# Shaping a minibinder against a bacterial DUF1573 protein

A phenylalanine lies just beyond a pair of tyrosines on one strand of the target, a bacterial DUF1573 domain-containing protein. Around this aromatic stretch are further strands and loops rich in arginine.

Target sequence: MAIKAFVKVPIRVSTRYVYLFGPADRKITRVVNISAGLTKPLKIIPKSFDLADRISYSIKETEQGRHYLVRLSSIPGTAGRFHGVLKLKTNYPEKPEITIYIRGRFEKKRAGLPVGNAG

Starting 66-residue minibinder: QGEIVVEINDYSPGDEEAAKTPAGRRRAFRRNMRLERREYERNYGPEYARMYARAEAEFEAEEAAQ

Co-folded model of the target and the binder:
Amino acid sequence: MAIKAFVKVPIRVSTRYVYLFGPADRKITRVVNISAGLTKPLKIIPKSFDLADRISYSIKETEQGRHYLVRLSSIPGTAGRFHGVLKLKTNYPEKPEITIYIRGRFEKKRAGLPVGNAG
Amino acid sequence: QGEIVVEINDYSPGDEEAAKTPAGRRRAFRRNMRLERREYERNYGPEYARMYARAEAEFEAEEAAQ
């Protein structure tokens, strides 16, 4: 049985798999934390994103060269399932690309049902 | 109209492989739902159980359809 040696992690990412669930008519947001694992300042820029019709995103540097927040927010109005990826480029040769996988489903509110108002 | 925000701020070394296997996707999903539970309960209160059940049912249906 081979024992895998533990390797230094050059970039810490809180999750690479993001789920967004909820009603289609509300803005649903997930936040992914990314932090530098090496002393060299980390730079991150967008490379590609294939869900722009369903998800908006932003990247905020919360501590220069050390910490980044990626916010992924639903664009209200469209129900259904989706999946895609956000790819980011980095200046670390040890990890030149970060891929965040995105999956989810938004539900239409129940159409045509009476609200609980008897009036 | 409120925005629902959930921050996933705990590092997990296993998440690097999560999207590559069915087992890894399930672990990531369950971790995300556990971390999100407090935020959902704060925002939805007694409705959280229904939202969680629907999210889990959809995840399982999606995995079974592969």
């Amino acid at each position: 049985m081979a024992i895998k040696a533990f390797v230094k992690v050059p970039i810490r990412v809180s999750t690479r798999y993001v789920y967004l669930f909820g009603p289609a008519d509300r803005k649903i947001t997930r936040v992914v934390n990314i932090s530098a694992g090496l002393t060299k300042p980390l730079k991150i820029i967008p490379k590609s994103f294939d869900l722009a019709d369903r998800i908006s995103y932003s990247i905020k540097e919360t501590e220069q060269g050390r910490h980044y927040l990626v916010r992924l927010s639903s664009i209200p109005g469209t129900a259904g399932r989706f999946h895609g990826v956000l790819k980011l480029k980095t200046n670390y040769p040890e990890k030149p690309e970060i891929t965040i996988y995105i999956r989810g489903r938004f539900e239409k509110k129940r159409a045509g049902l009476p609200v609980g108002n008897a009036g | 109209q409120g925005e629902i925000v959930v921050e996933i701020n705990d590092y997990s070394p296993g998440d690097e492989e999560a999207a590559k296997t069915p087992a890894g996707r399930r672990r990531a999903f369950r971790r995300n739902m556990r971390l999100e539970r407090r935020e959902y309960e704060r925002n939805y209160g007694p409705e959280y159980a229904r939202m969680y059940a629907r999210a889990e049912a959809e995840f399982e249906a999606e995995e079974a359809a592969q």

Every structure and binding effect described here was computed, and none was measured. The starting binder could not be placed reliably on the target. Each variant was built from, and compared with, the best design so far, called the working design. Swaps always refer to binder residues.

## Phenylalanine 29 to serine

This swap was predicted to leave binding about the same. It replaced a large ring in the second helix with a small hydroxyl group, but neither version had a reliable placement, so contacts offered no explanation. Phe29 stayed.

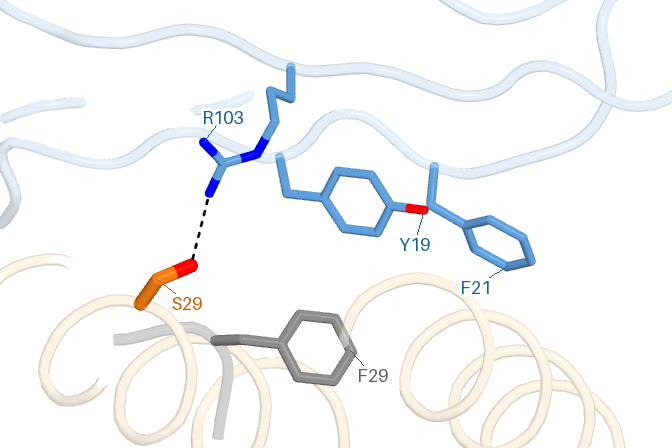
Phenylalanine 29 to serine near target Tyr19, Phe21 and Arg103, with the old side chain gray, the new one orange and target residues blue. Throughout, dashed lines are the polar contacts of just the one model drawn; only those that persist from model to model count as bonds in the text.

## Glutamate 36 to glutamine

Binding was predicted to strengthen, and this variant became the working design. The binder now had a defined position, with Gln36 of the second helix hydrogen-bonded to the backbone of target Tyr19 and resting against target Arg30. Glutamine can donate a hydrogen bond to a backbone carbonyl, which charged glutamate cannot, and this may have fixed the helix in place.

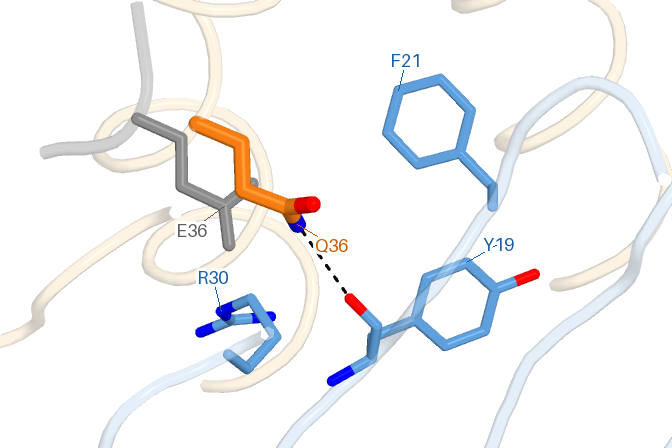
Glutamate 36 to glutamine, with target Tyr19, Phe21 and Arg30.

## Tyrosine 48 to leucine

The swap was predicted to be harmful. Tyr48, in the third helix, had only grazed target Phe21, yet with leucine the binder's placement became uncertain. So faint a contact did not explain the loss. Tyr48 was retained.

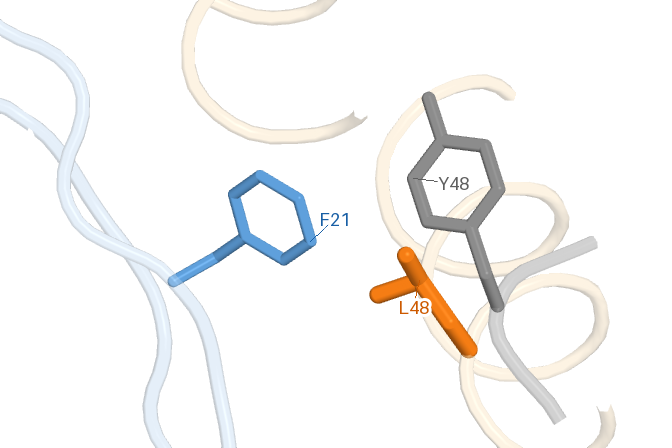
Tyrosine 48 to leucine, with target Phe21.

## Phenylalanine 29 to leucine and tyrosine 40 to asparagine

Together these swaps were predicted to weaken binding greatly, and both were dropped. In the second helix, Phe29 had lain against target Tyr19, while Tyr40 had covered target Phe21 and hydrogen-bonded to its backbone. The variant had no dependable placement. Reduced nonpolar cover over the target's rings was a plausible cause, though neither swap could be singled out.

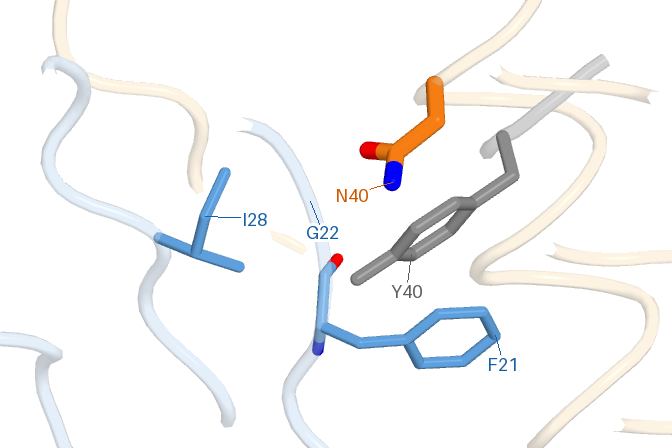
Tyrosine 40 to asparagine, with target Phe21, Gly22 and Ile28.

## Glutamate 3 to aspartate and asparagine 9 to glutamine

The pair was predicted to be harmful and was not kept. Both residues sat in loops flanking the binder's short strand. Glu3 had touched target Lys27 and hydrogen-bonded to Thr29, and Asn9 had hydrogen-bonded to target Asn33. The swaps preserved chemistry but altered reach, perhaps explaining why the binder no longer settled in one position.

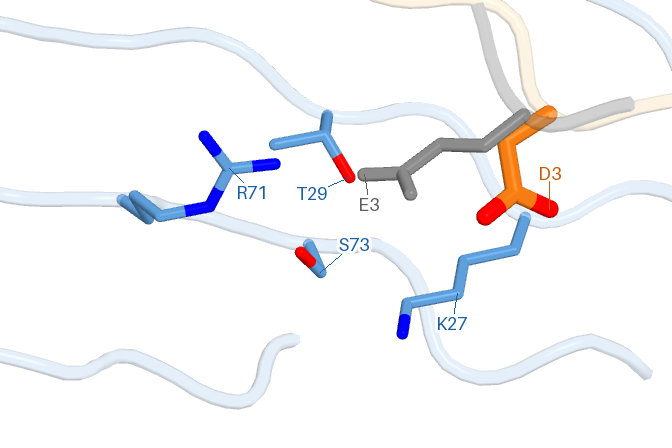
Glutamate 3 to aspartate, with target Lys27, Thr29, Arg71 and Ser73.

## Valine 6 to isoleucine, tyrosine 52 to leucine and phenylalanine 59 to glutamate

These swaps were predicted to strengthen binding, and all entered the working design. Ile6 preserved valine's backbone pairing with target Thr29 and Val31 and added a backbone hydrogen bond to Arg30. In the third helix, Tyr52 had only brushed target Phe21, whereas Leu52 lay against both Tyr19 and Phe21. Glu59 exchanged a faint contact with target Tyr17 for a hydrogen bond to Tyr19, contact with Arg81 and a salt bridge to Arg103.

The binder also shifted, bringing its Asp10 into hydrogen bonds with target Ser14 and Thr15. Leucine against rings and an acid among arginines both made chemical sense, but their separate effects were unknown.

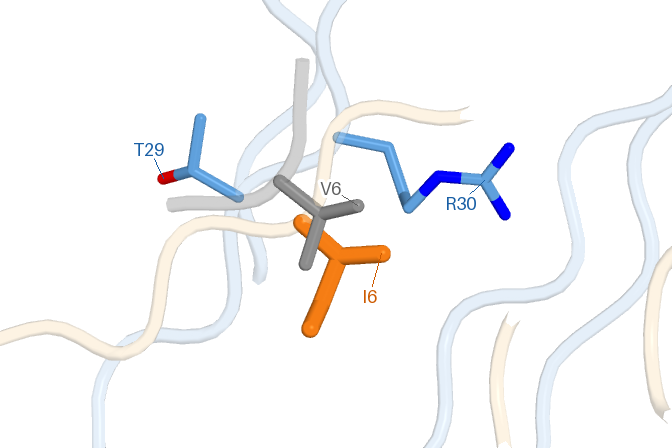
Valine 6 to isoleucine, with target Thr29 and Arg30.

## Asparagine 32 to phenylalanine, tyrosine 40 to tryptophan and methionine 51 to isoleucine

A large loss of binding was predicted, and the variant was discarded. Asn32, in the second helix, had hydrogen-bonded to target Thr15, Arg30 and the Tyr17 backbone, bonds a phenylalanine side chain cannot make. Tryptophan added bulk where Tyr40 met target Phe21. Branched isoleucine replaced flexible Met51, which had reached target Phe21, Glu107, Leu113 and Pro114. Any of these could have cost the binder its reliable placement.

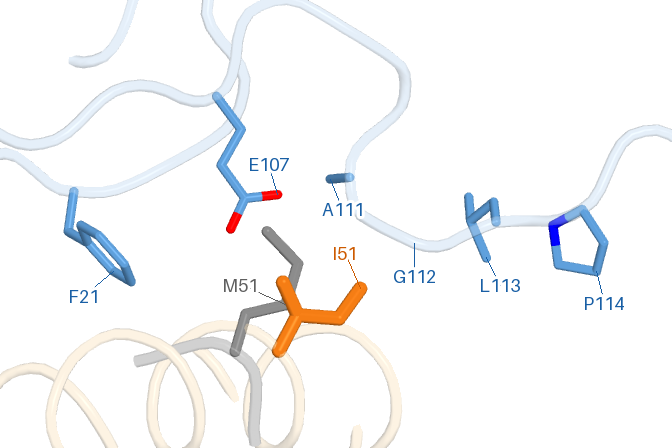
Methionine 51 to isoleucine, with target Phe21, Glu107, Leu113 and Pro114.

## Isoleucine 4 to methionine and asparagine 9 to histidine

This combination was predicted to weaken binding and was set aside. Met4 kept the strand's backbone pairing with target Lys27 and Thr29 and still touched Pro23 and Ile28, but lost Arg26. His9 left target Ser14 and only skimmed Asn33. Binder Asp10 and Tyr11 lost hydrogen bonds to target Thr15 and Ser14, suggesting that their loop had loosened.

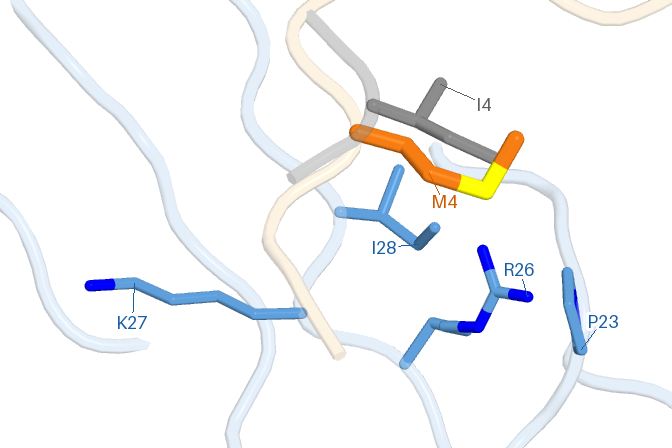
Isoleucine 4 to methionine, with target Pro23, Arg26, Lys27 and Ile28.

## Glutamate 3 to tyrosine, alanine 28 to methionine and glutamate 47 to arginine

The trio was predicted to be very harmful and was not adopted. Tyr3 still touched target Lys27 but gave up glutamate's hydrogen bond to Thr29 and salt bridge to Arg71. Met28, like alanine, rested on target Tyr17. Arg47 made no lasting contact where glutamate had grazed the target's tail. Binder Ile6 also lost its pairing with target Val31, so a less secure strand may have contributed.

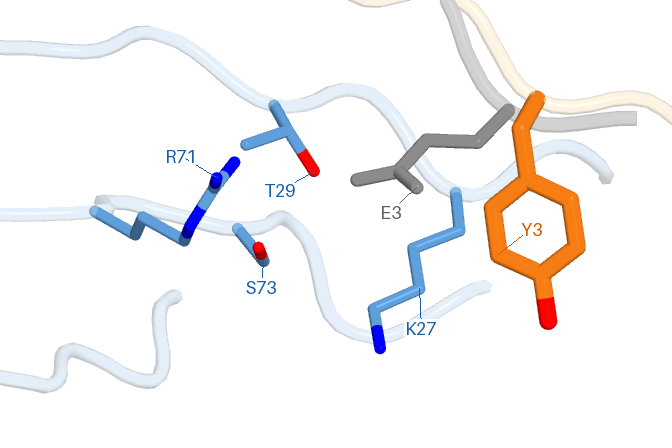
Glutamate 3 to tyrosine, with target Lys27, Thr29, Arg71 and Ser73.

## Tyrosine 40 to valine

This swap was predicted to be harmless but no improvement, so Tyr40 stayed. Valine kept contact with target Phe21 while losing the hydrogen bond to its backbone. Binder Tyr48 gained contacts with target Phe21 and Gly22 but lost its hydrogen bond to Arg26. The gains and losses apparently balanced.

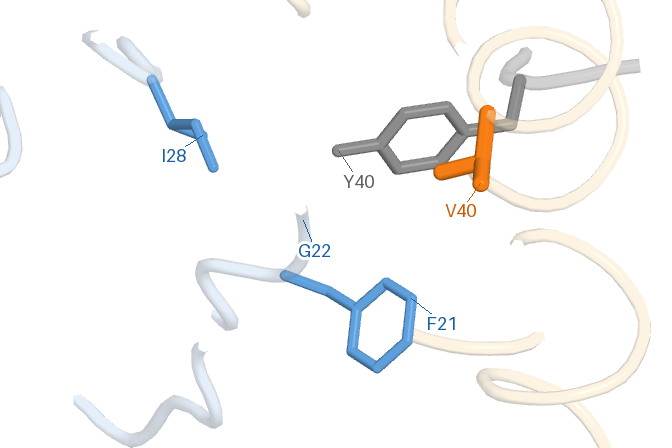
Tyrosine 40 to valine, with target Phe21, Gly22 and Ile28.

## Isoleucine 4 to glutamate

This single swap was predicted to weaken binding severely, and it was rejected. Ile4 had nestled among target Pro23, Arg26 and Ile28 while pairing with the Lys27 and Thr29 backbone. Glu4 made only a glancing contact with Thr29, and binder Ile6 lost its backbone bonds to target Arg30 and Val31. A charge in this largely nonpolar niche probably unseated the strand.

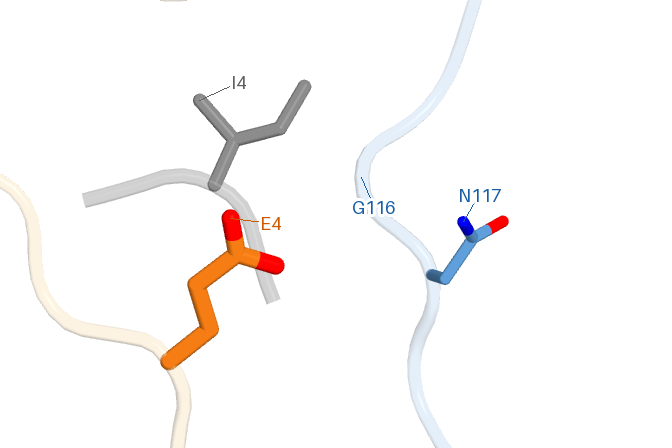
Isoleucine 4 to glutamate, with the old binder laid onto the new pose and target Gly116 and Asn117 drawn.

## Tyrosine 11 to phenylalanine and tyrosine 48 to tryptophan

Little change in binding was predicted, and the working design stood. Phe11 kept the loop's backbone bond with target Ser14, which needed no side-chain hydroxyl. Trp48 retained target Pro23 and spread over Phe21, Gly22 and Glu107, but lost the hydrogen bond to Arg26. The broader contact brought no evident net benefit.

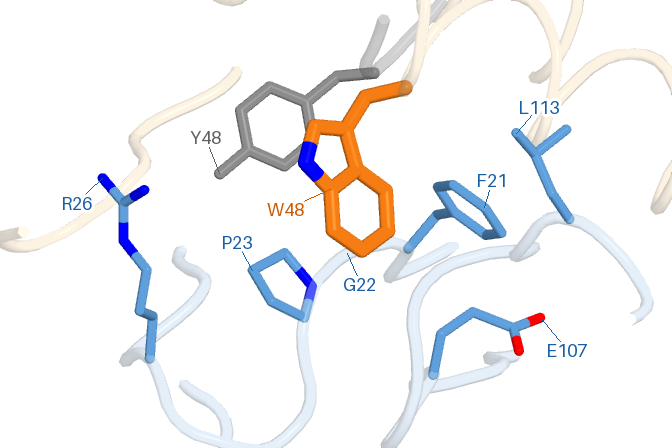
Tyrosine 48 to tryptophan, with target Phe21, Gly22, Pro23, Arg26 and Glu107.

## Glutamate 41 to leucine and tyrosine 48 to leucine

The pair was predicted to be helpful, and both swaps joined the working design. Position 41, in the second helix, made no lasting target contact with either residue. Leu48 kept target Pro23 but lost the bond to Arg26, while binder Glu59 gained a salt bridge to target Arg105. These contacts did not clearly explain the gain. Leu48 alone had earlier been predicted to be harmful, so the intervening changes or Leu41 presumably made the difference.

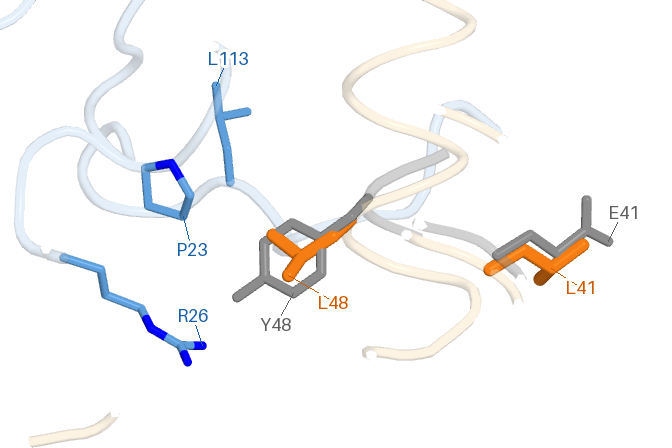
Tyrosine 48 to leucine and glutamate 41 to leucine, with target Pro23, Arg26 and Leu113.

## Serine 12 to asparagine

Weaker binding was predicted, so Ser12 remained. Neither residue held a steady contact with the target, but binder Asn9 lost target Ser14 and binder Asp10 lost its hydrogen bond to target Thr15. The swap probably acted indirectly, through the shape of the loop.

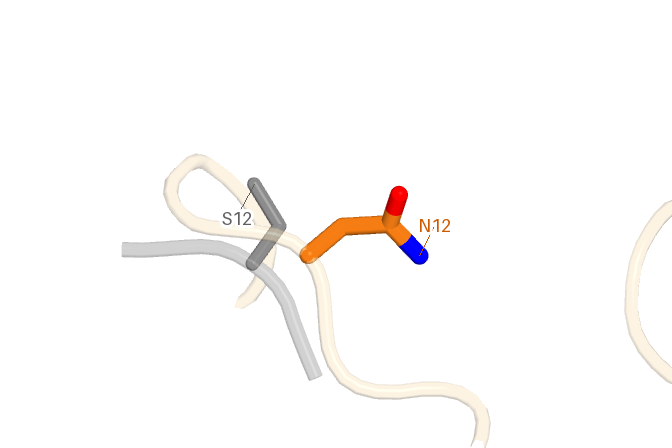
Serine 12 to asparagine, with no target residue close enough to draw.

## Alanine 28 to leucine, methionine 33 to isoleucine and glutamate 58 to glutamine

These swaps were predicted to weaken binding sharply, and none was kept. In the second helix, Leu28 and Ile33 maintained contact with target Tyr17 and Tyr19, respectively. In the third, neutral Gln58 lost glutamate's salt bridge to target Arg105. Binder Phe29 and Ala55 also parted from target Ile102 and Arg105. The missing charge, altered helix packing or both could have been responsible.

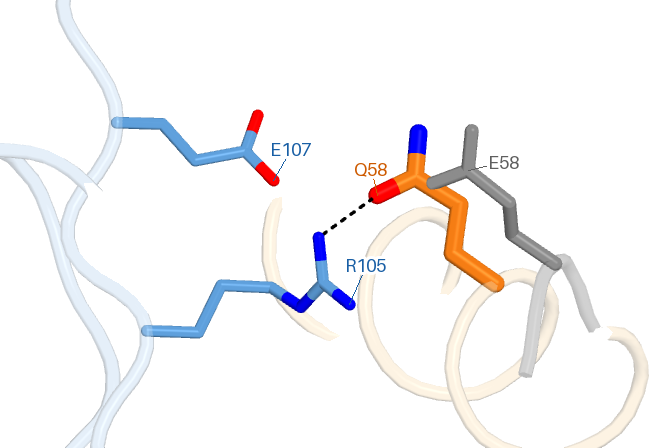
Glutamate 58 to glutamine, with target Arg105 and Glu107.

## Tyrosine 40 to valine, with Leu41 and Leu48 present

This time the swap was predicted to strengthen binding, and it was carried forward. Val40 again kept contact with target Phe21 without the backbone hydrogen bond. Binder Ile6 and Gln36 now reached that ring too, and binder Arg25 met target Tyr17, although Ala55 left the Phe21 ring. With the two leucines present, the smaller valine may have let neighbouring side chains close around Phe21.

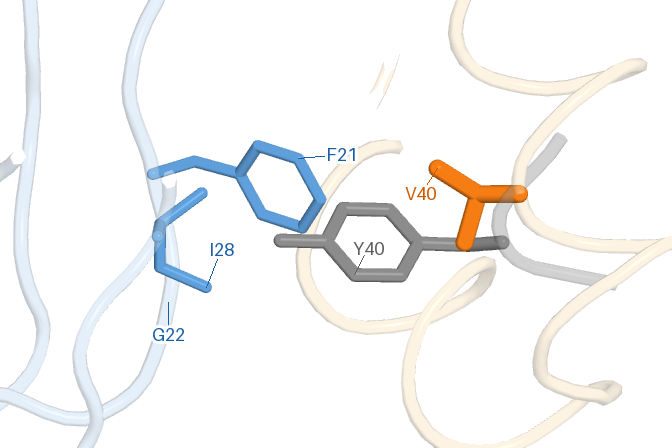
Tyrosine 40 to valine in the updated working design, with target Phe21, Gly22 and Ile28.

## The final design

The best design combined Ile6, Gln36, Val40, Leu41, Leu48, Leu52 and Glu59. It was predicted to bind far better than the start, with a confidently modelled interface.

Final sequence: QGEIVIEINDYSPGDEEAAKTPAGRRRAFRRNMRLQRREVLRNYGPELARMLARAEAEEEAEEAAQ

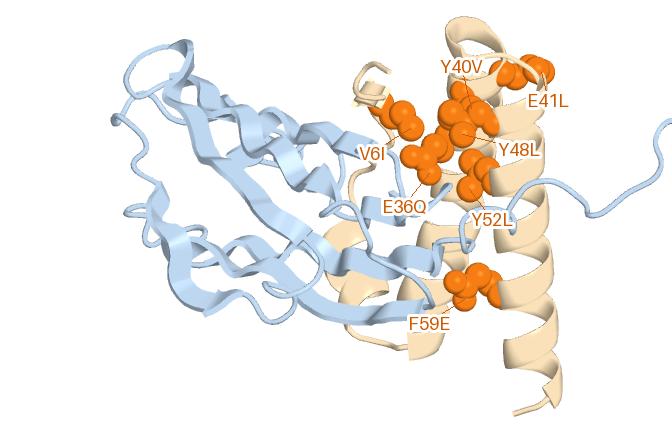
The whole final complex, with the target pale blue, the binder pale orange and side chains that differ from the start as orange spheres.

## What the target wants from a binder

The predictions favored a short binder strand paired with the target's Lys27 to Val31 backbone, with nonpolar side chains at positions 4 and 6 and Glu3 reaching target Arg71. They also favored nonpolar cover over the aromatic stretch: binder Phe29, Met33 and Leu52 on target Tyr19, and Ile6, Val40, Leu48 and Leu52 around target Phe21. The smaller residues at 40 and 48 helped only in some settings.

Among polar groups, the predictions favored binder Gln36 for its hydrogen bond to the target backbone, and the best design kept Asn32 in a similar role. Binder Glu58, Glu59 and Glu62 matched the positive patch formed by target Arg81 and Arg105.

The clearest things to avoid were a negative charge at binder position 4 or 36 and disturbance of the loop from 9 to 12. Losing the side-chain bonds of Glu3, Asn32 or Glu58 also looked unfavorable, although those swaps were tested only alongside others.